Target, an ABM domain-containing protein from Rhodobacterales: MFVVTVTFTLKPGKRSAFLPLMVENASTSLRGEPGCQQFDVCLGDDPETVFLYEVYDDSMAFSAHLESAHFQSFDTAVADMIATKVVHQYSEVIR

Starting binder, a 113-residue nanobody (VHH): DVQLVESGGGLVQPGGSLRLSCAASESIDSYYGMAWYRQGPGEQRELVAVITSDGTTKYADSVKGRFTISRDNAKNMVYLLMSNLRPEDTAVYYCNRGYRGPWGQGTQVTVSS

Co-folded model of the target and the binder:
Amino acid sequence: MFVVTVTFTLKPGKRSAFLPLMVENASTSLRGEPGCQQFDVCLGDDPETVFLYEVYDDSMAFSAHLESAHFQSFDTAVADMIATKVVHQYSEVIR
Amino acid sequence: DVQLVESGGGLVQPGGSLRLSCAASESIDSYYGMAWYRQGPGEQRELVAVITSDGTTKYADSVKGRFTISRDNAKNMVYLLMSNLRPEDTAVYYCNRGYRGPWGQGTQVTVSS
């Protein structure tokens, strides 16, 4: 089990353009990547912050996600909307 | 609702080849990704190969260069071509469309001299 968390801070006013693209990327990953177990798009009170909670079978499954056409298309489409992006990866999950 | 049935396993010598097949009860068009998993004796089930809905393929490091995943949507089939097999490839092999099961019975591959 391999967990990835992403915190985006968006440029001002970009959430309305970013969110549909992010939701489509999440939906396509769950449907099209057998190794993608969970992909949550989390919103809080801050309109410029978007948090992702992603669960993969292992790091190879995450690598398949990063190399997929839908991720690369998403990544290109949103690149100018993002102020910062922080990624953390966890290879051990205690439940 | 899709039923997946694995076949093509068997006993093979080291260095040999096998082609595993996964038959689907319904269409497995390019809307979905497909994967092969394996579970060796006393081991947890591990992802071996994946083909995403957009055709991206990835392999576990232990099989990279030796295994090839492919699909034939017209026949509702997914394949795993295994070459240069090693004793550590001995496992029950499962195909699946997603992590959450249910899992079929799989097909046994045994690599032994």

The site spans two stretches of the target. One runs from helical L30, R31 and G32 through the loop E33 to C36 and into a strand at Q37. The other comprises loop residues D57 and D58 and a mostly helical segment from M60 to H70. Numbering is sequential along each chain and follows no antibody scheme.

All structures and binding outcomes here are computed, and none has been tested experimentally. Each design is made from the baseline, the best design so far, and compared with it. The first baseline is the starting nanobody, which cannot be placed reliably on the target.

Design 1 changes Y to K at position 31 in CDR1, and T to I at position 52 and T to K at position 56 in CDR2. When these edits are applied, predicted binding strengthens greatly. A defined complex appears, with binder K31 against target R31, binder I52 against target E33 and S68, and binder K56 beside target E67. A larger nonpolar side chain at 52 and a positive charge near E67 are plausible gains, but their contributions are not separated. All three edits enter the baseline.

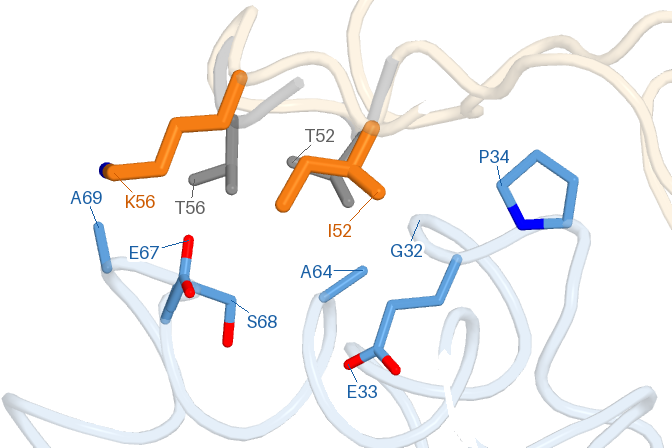
T to I at position 52 and T to K at position 56 near target E33, E67 and S68, with old side chains gray, new ones orange and target residues blue. Dashes in these pictures mark polar contacts in a single prediction; the text follows the consensus of the predictions, so the two can differ.

Design 2 changes Y to Q at position 32, K to F at position 58 and Y to V at position 59. It is modelled as a severely compromised binder, with no dependable placement. In the baseline, binder Y32 rests on target R31 and binder Y59 grazes target M60. Binder K58 lies along target M60, S63, A64 and E67, with a hydrogen bond to S63 and a salt bridge to E67. Phenylalanine can form neither bond, making it a likely but unproven cause.

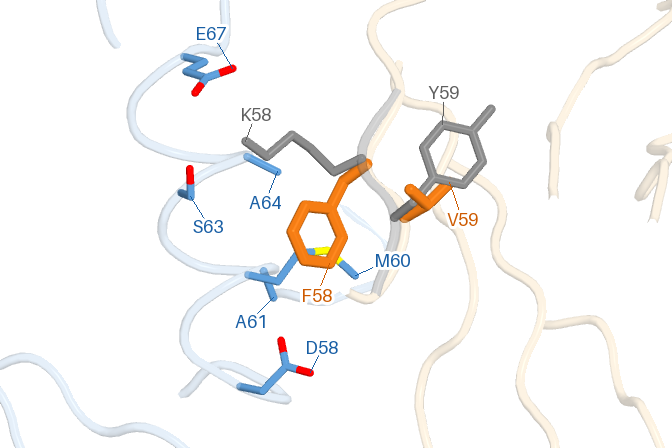
K to F at position 58 and Y to V at position 59, laid onto the earlier pose near target M60, S63, A64 and E67.

Design 3 changes M to V at position 34 in CDR1. With this edit, predicted binding holds about steady. Both side chains only brush target P34, suggesting that little of the interface depends on this choice. The baseline keeps methionine.

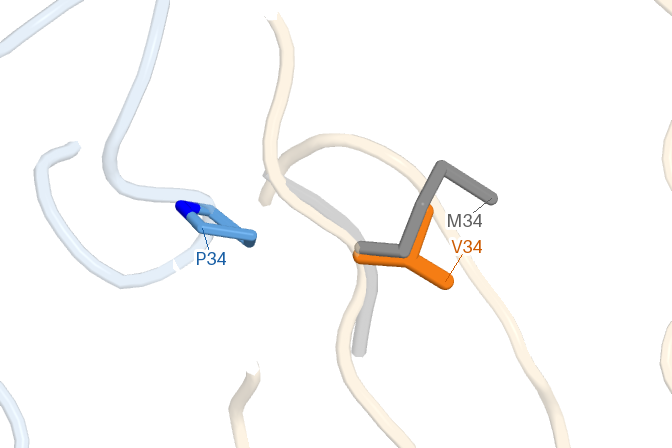
M to V at position 34, beside target P34.

Design 4 changes G to T at position 98 in CDR3. As a result, computed affinity decreases. Contact with target P34 is marginal before and after, so it does not explain the loss. Glycine may permit a loop shape that a branched side chain resists, and it is retained.

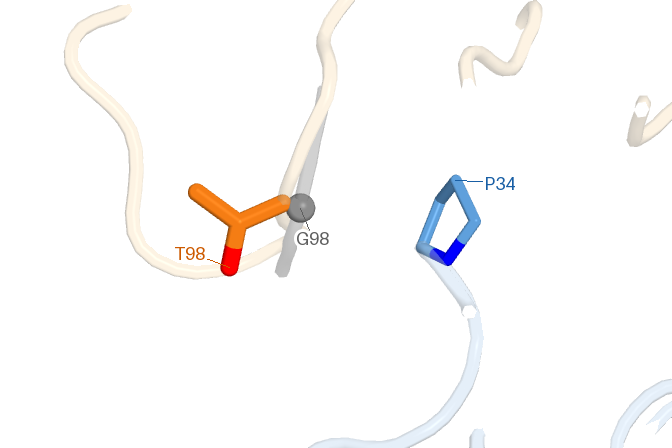
G to T at position 98, beside target P34.

Design 5 changes K to W at position 31 and G to W at position 33. Where these edits are made, expected affinity falls steeply and the binder's position becomes uncertain. Baseline K31 contacts target R31, while baseline G33 forms a backbone-to-backbone hydrogen bond with target G32. So close an approach probably leaves little room for tryptophan, although either edit could be responsible.

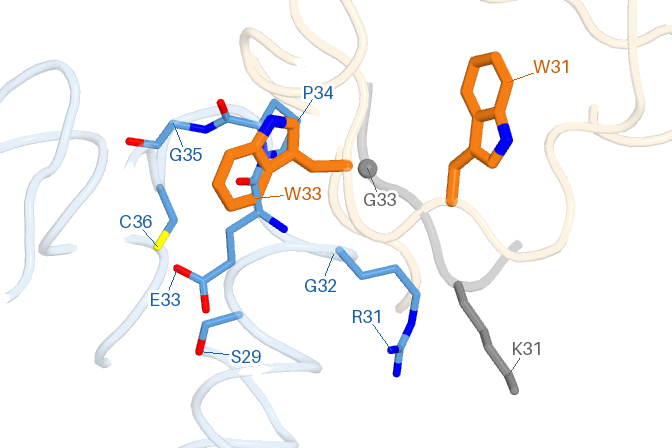
K to W at position 31 and G to W at position 33, laid onto the earlier pose near target R31, G32, E33 and P34.

Design 6 changes Y to R at position 32, K to R at position 58 and Y to V at position 99. Relative to the baseline, it is predicted to bind far worse, and no trustworthy complex emerges. The edits replace the aromatic rings lying against target R31 and Q37, along with the lysine bonded to target S63 and E67. Arginine preserves the charge at 58, but at 32 it would face another arginine. No single edit can be blamed.

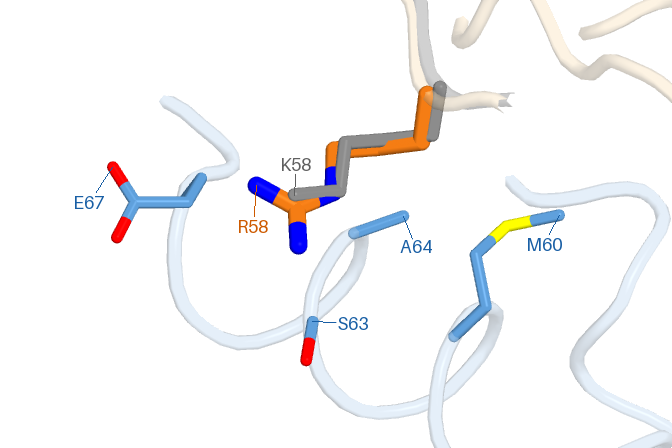
K to R at position 58, near target M60, S63, A64 and E67.

Design 7 changes I to Y at position 52 and R to H at position 97. When both are applied, binding should weaken sharply according to the model, which no longer settles on an orientation. Baseline I52 fits against target E33 and S68, whereas baseline R97 only skims target P34. An oversized ring at 52 is a reasonable explanation, though an effect on CDR3 cannot be excluded.

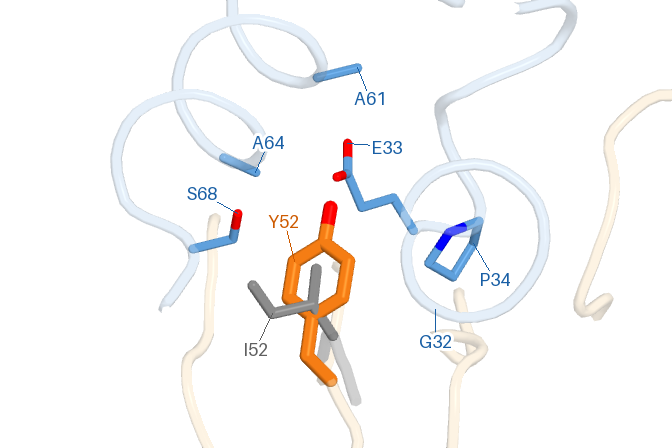
I to Y at position 52, laid onto the earlier pose near target E33, P34 and S68.

Design 8 changes M to V at position 34 and K to T at position 56. It behaves in the prediction as roughly equivalent to the baseline. Binder V34 again brushes target P34, and T56 trades the lysine's contact with target E67 for light touches on A64, E67 and S68. Since V34 alone is neutral, K56 appears dispensable here, which points to position 31 or 52 for the gain in design 1. The baseline is unchanged.

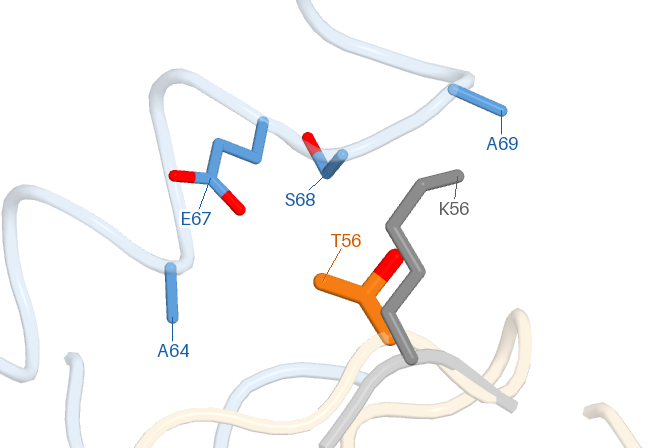
K to T at position 56, near target A64, E67 and S68.

Design 9 changes K to D at position 31 and D to R at position 54. With these edits, modelled binding weakens drastically and the complex is no longer well defined. Baseline D54 sits against target A69 and hydrogen bonds to its backbone, an arrangement that a long, positive side chain is unlikely to reproduce. Aspartate at 31 might be expected to suit target R31, but any such benefit fails to rescue the pair.

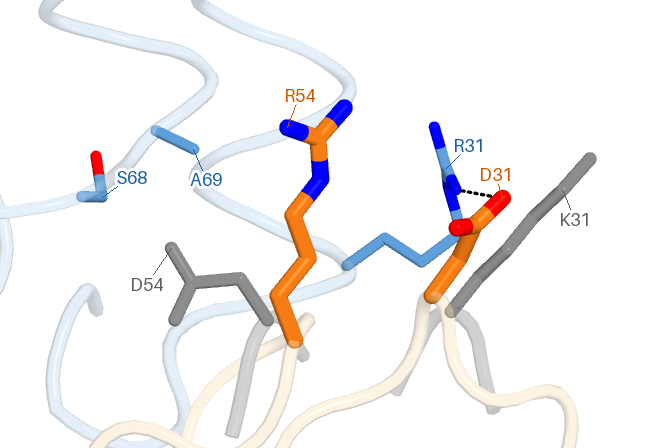
K to D at position 31 and D to R at position 54, near target R31, S68 and A69.

Design 10 changes Y to W at position 32 and Y to Q at position 59. As a result, predicted affinity increases. Binder W32 still lies against target R31, and binder Q59 remains at the fringe of target M60. The backbone hydrogen bond from binder G33 shifts from target G32 to R31. A broader ring may cover the arginine better, though neither edit is tested alone. Both enter the baseline.

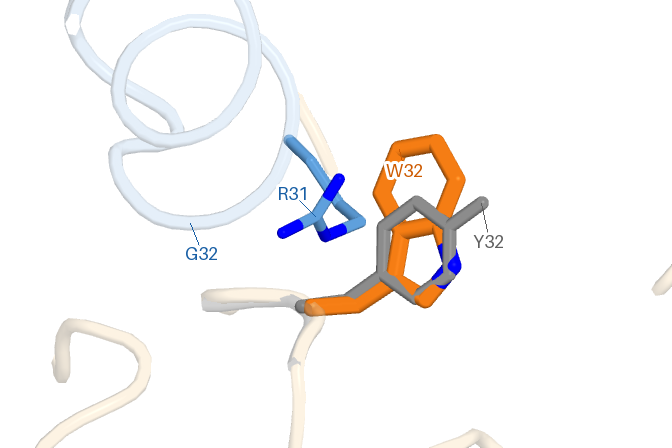
Y to W at position 32, beside target R31 and G32.

Design 11 changes Y to R at position 99. Where this edit is made, computed affinity climbs. The tyrosine rests on target Q37, whereas the arginine reaches target D57 and forms a salt bridge. Binder Y37 loses its hydrogen bond to D57, but the charge pair apparently more than compensates. This design becomes the baseline.

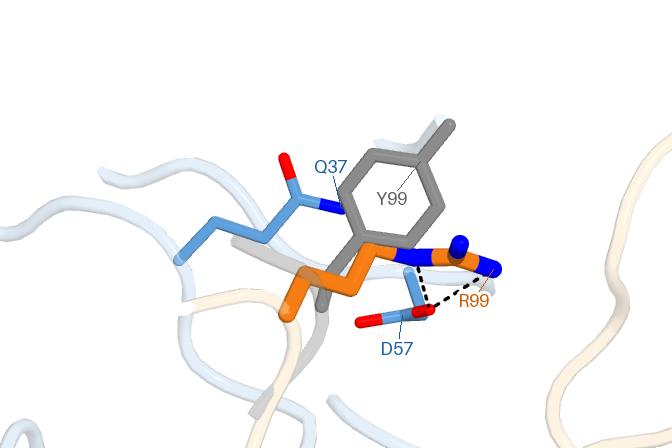
Y to R at position 99, near target Q37 and D57.

Design 12 changes G to I at position 98. Relative to the baseline, its predicted binding is far worse. The slight touch on target P34 disappears and isoleucine finds no lasting partner, even though hydrogen bonds return between binder G33 and target G32 and between binder Y37 and target D57. As with threonine, a branched side chain may distort CDR3.

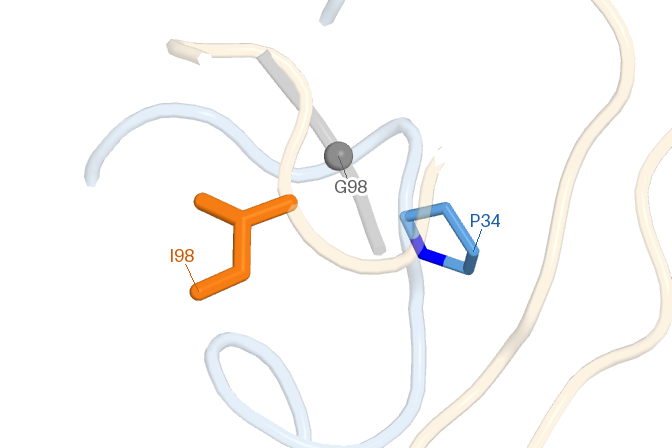
G to I at position 98, near target P34.

Design 13 changes G to L at position 33 and S to L at position 53. When these edits are applied, predicted binding weakens severely, leaving no credible binding mode. In the baseline, binder G33 bonds backbone to backbone with target R31, and binder S53 does so with target G32 while nestling against it. Leucine at either position could hold the chains too far apart.

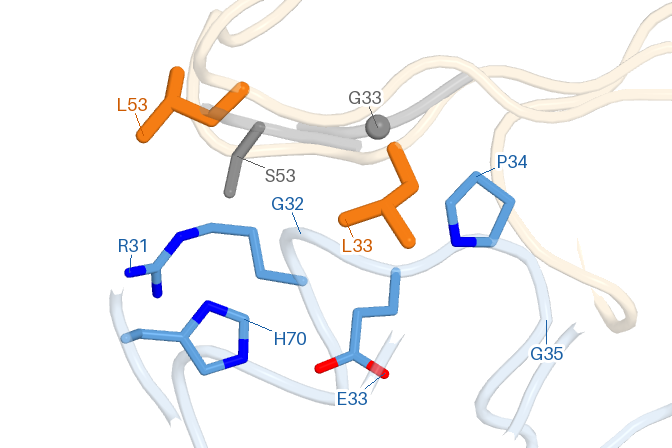
G to L at position 33 and S to L at position 53, laid onto the earlier pose near target R31, G32 and E33.

Design 14 changes W to Y at position 32 and I to R at position 52. It is modelled as a much poorer binder. Binder Y32 keeps contact with target R31, but R52 leaves target E33 and S68 for A64. Binder K56 loses target E67 and K58 loses its hydrogen bond to target S63, while binder Y37 regains its bond to target D57. Since earlier baselines accommodate Y32, disruption of CDR2 by the arginine is the likelier main cause.

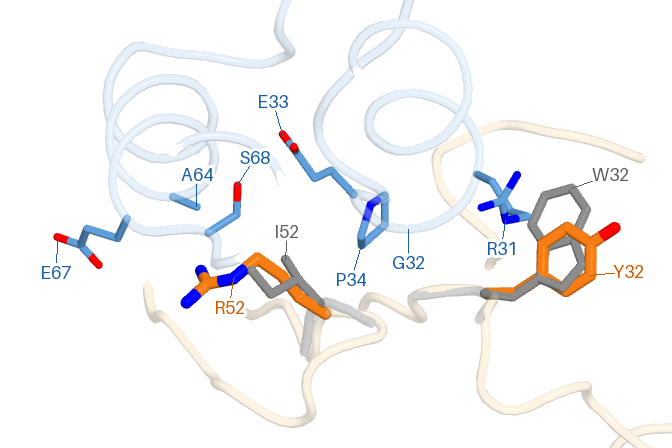
W to Y at position 32 and I to R at position 52, near target R31, E33, A64 and S68.

Design 15 changes I to T at position 52 and R to Y at position 99. With these two reversions, expected binding drops sharply and the binder cannot be positioned with confidence. They remove the isoleucine against target E33 and S68 and the arginine paired with target D57. Earlier baselines form a defined complex with Y99, so threonine is probably too small or too polar for position 52.

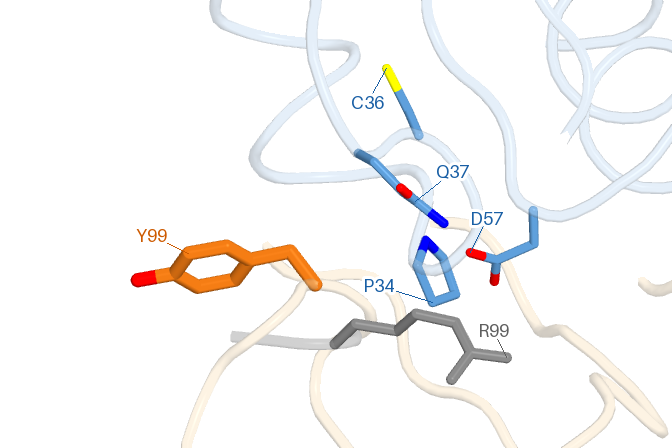
R to Y at position 99, near target Q37 and D57.

Design 16 changes K to W at position 31 and Q to I at position 59. As a result, predicted affinity decreases greatly and the placement becomes unreliable. By now baseline K31 only grazes target R31 and G32, and baseline Q59 only grazes target M60, so these contacts do not explain the loss. Design 5 also carries W31, which casts suspicion on it without isolating it.

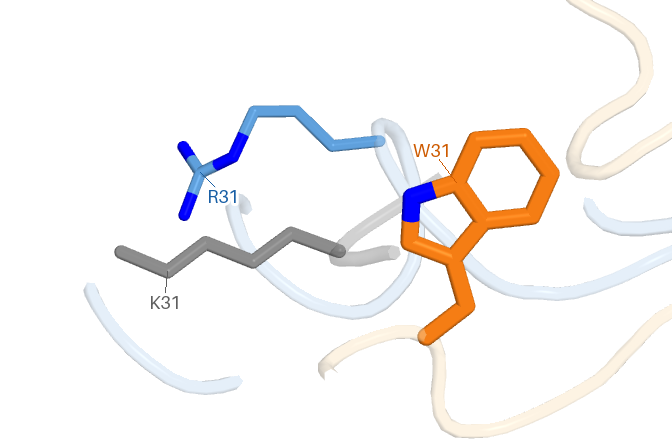
K to W at position 31, beside target R31.

Design 17 changes R to F at position 99. Where this edit is made, modelled affinity falls a long way. Binder F99 lies against target Q37 and D57, and binder Y37 again contacts and hydrogen bonds to D57, but the salt bridge is gone. Neutral contacts appear to be a poor substitute for pairing with this carboxylate.

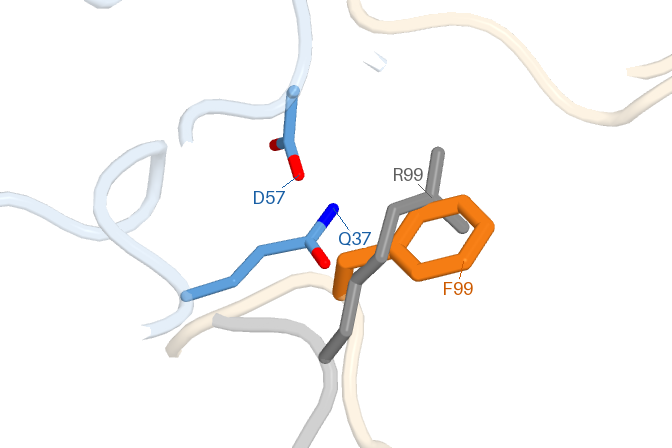
R to F at position 99, near target Q37 and D57.

The best design overall is design 11, which has a confidently modelled interface and is predicted to bind far better than the start. It carries K31, W32, I52, K56, Q59 and R99 in place of the original residues.

Final sequence: DVQLVESGGGLVQPGGSLRLSCAASESIDSKWGMAWYRQGPGEQRELVAVIISDGKTKQADSVKGRFTISRDNAKNMVYLLMSNLRPEDTAVYYCNRGRRGPWGQGTQVTVSS

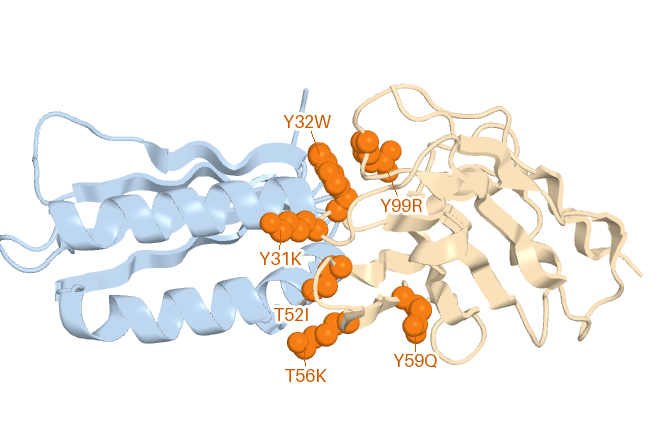
The final complex, with the target pale blue, the binder pale orange and side chains that differ from the start as orange spheres.

Against this target, the predictions favor a binder that meets two acidic residues with positive side chains. The clearest case is arginine at binder position 99, which pairs with target D57 and outperforms both tyrosine and phenylalanine. Binder K58 pairs with target E67 and hydrogen bonds to S63, though it is never edited alone.

Around target R31 to P34, the predictions favor close fit: a broad aromatic at binder position 32, small residues at 33 and 53 for the backbone hydrogen bonds, and a medium-sized nonpolar residue such as isoleucine at 52. Binder D54 holds the backbone of target A69. Unedited positions complete the interface, with binder A35 and V50 against target P34, framework L47 against target D57 and M60, and binder R100 hydrogen bonded to the backbone of target L30 and C36.

Valine at binder position 34 and threonine at 56 are tolerated. The predictions argue against replacing G98 with a branched residue or removing the charge at 99. On evidence from combined edits only, they also disfavor bulk at 33 and 53, tryptophan or aspartate at 31, arginine at 54, and threonine, tyrosine or arginine at 52.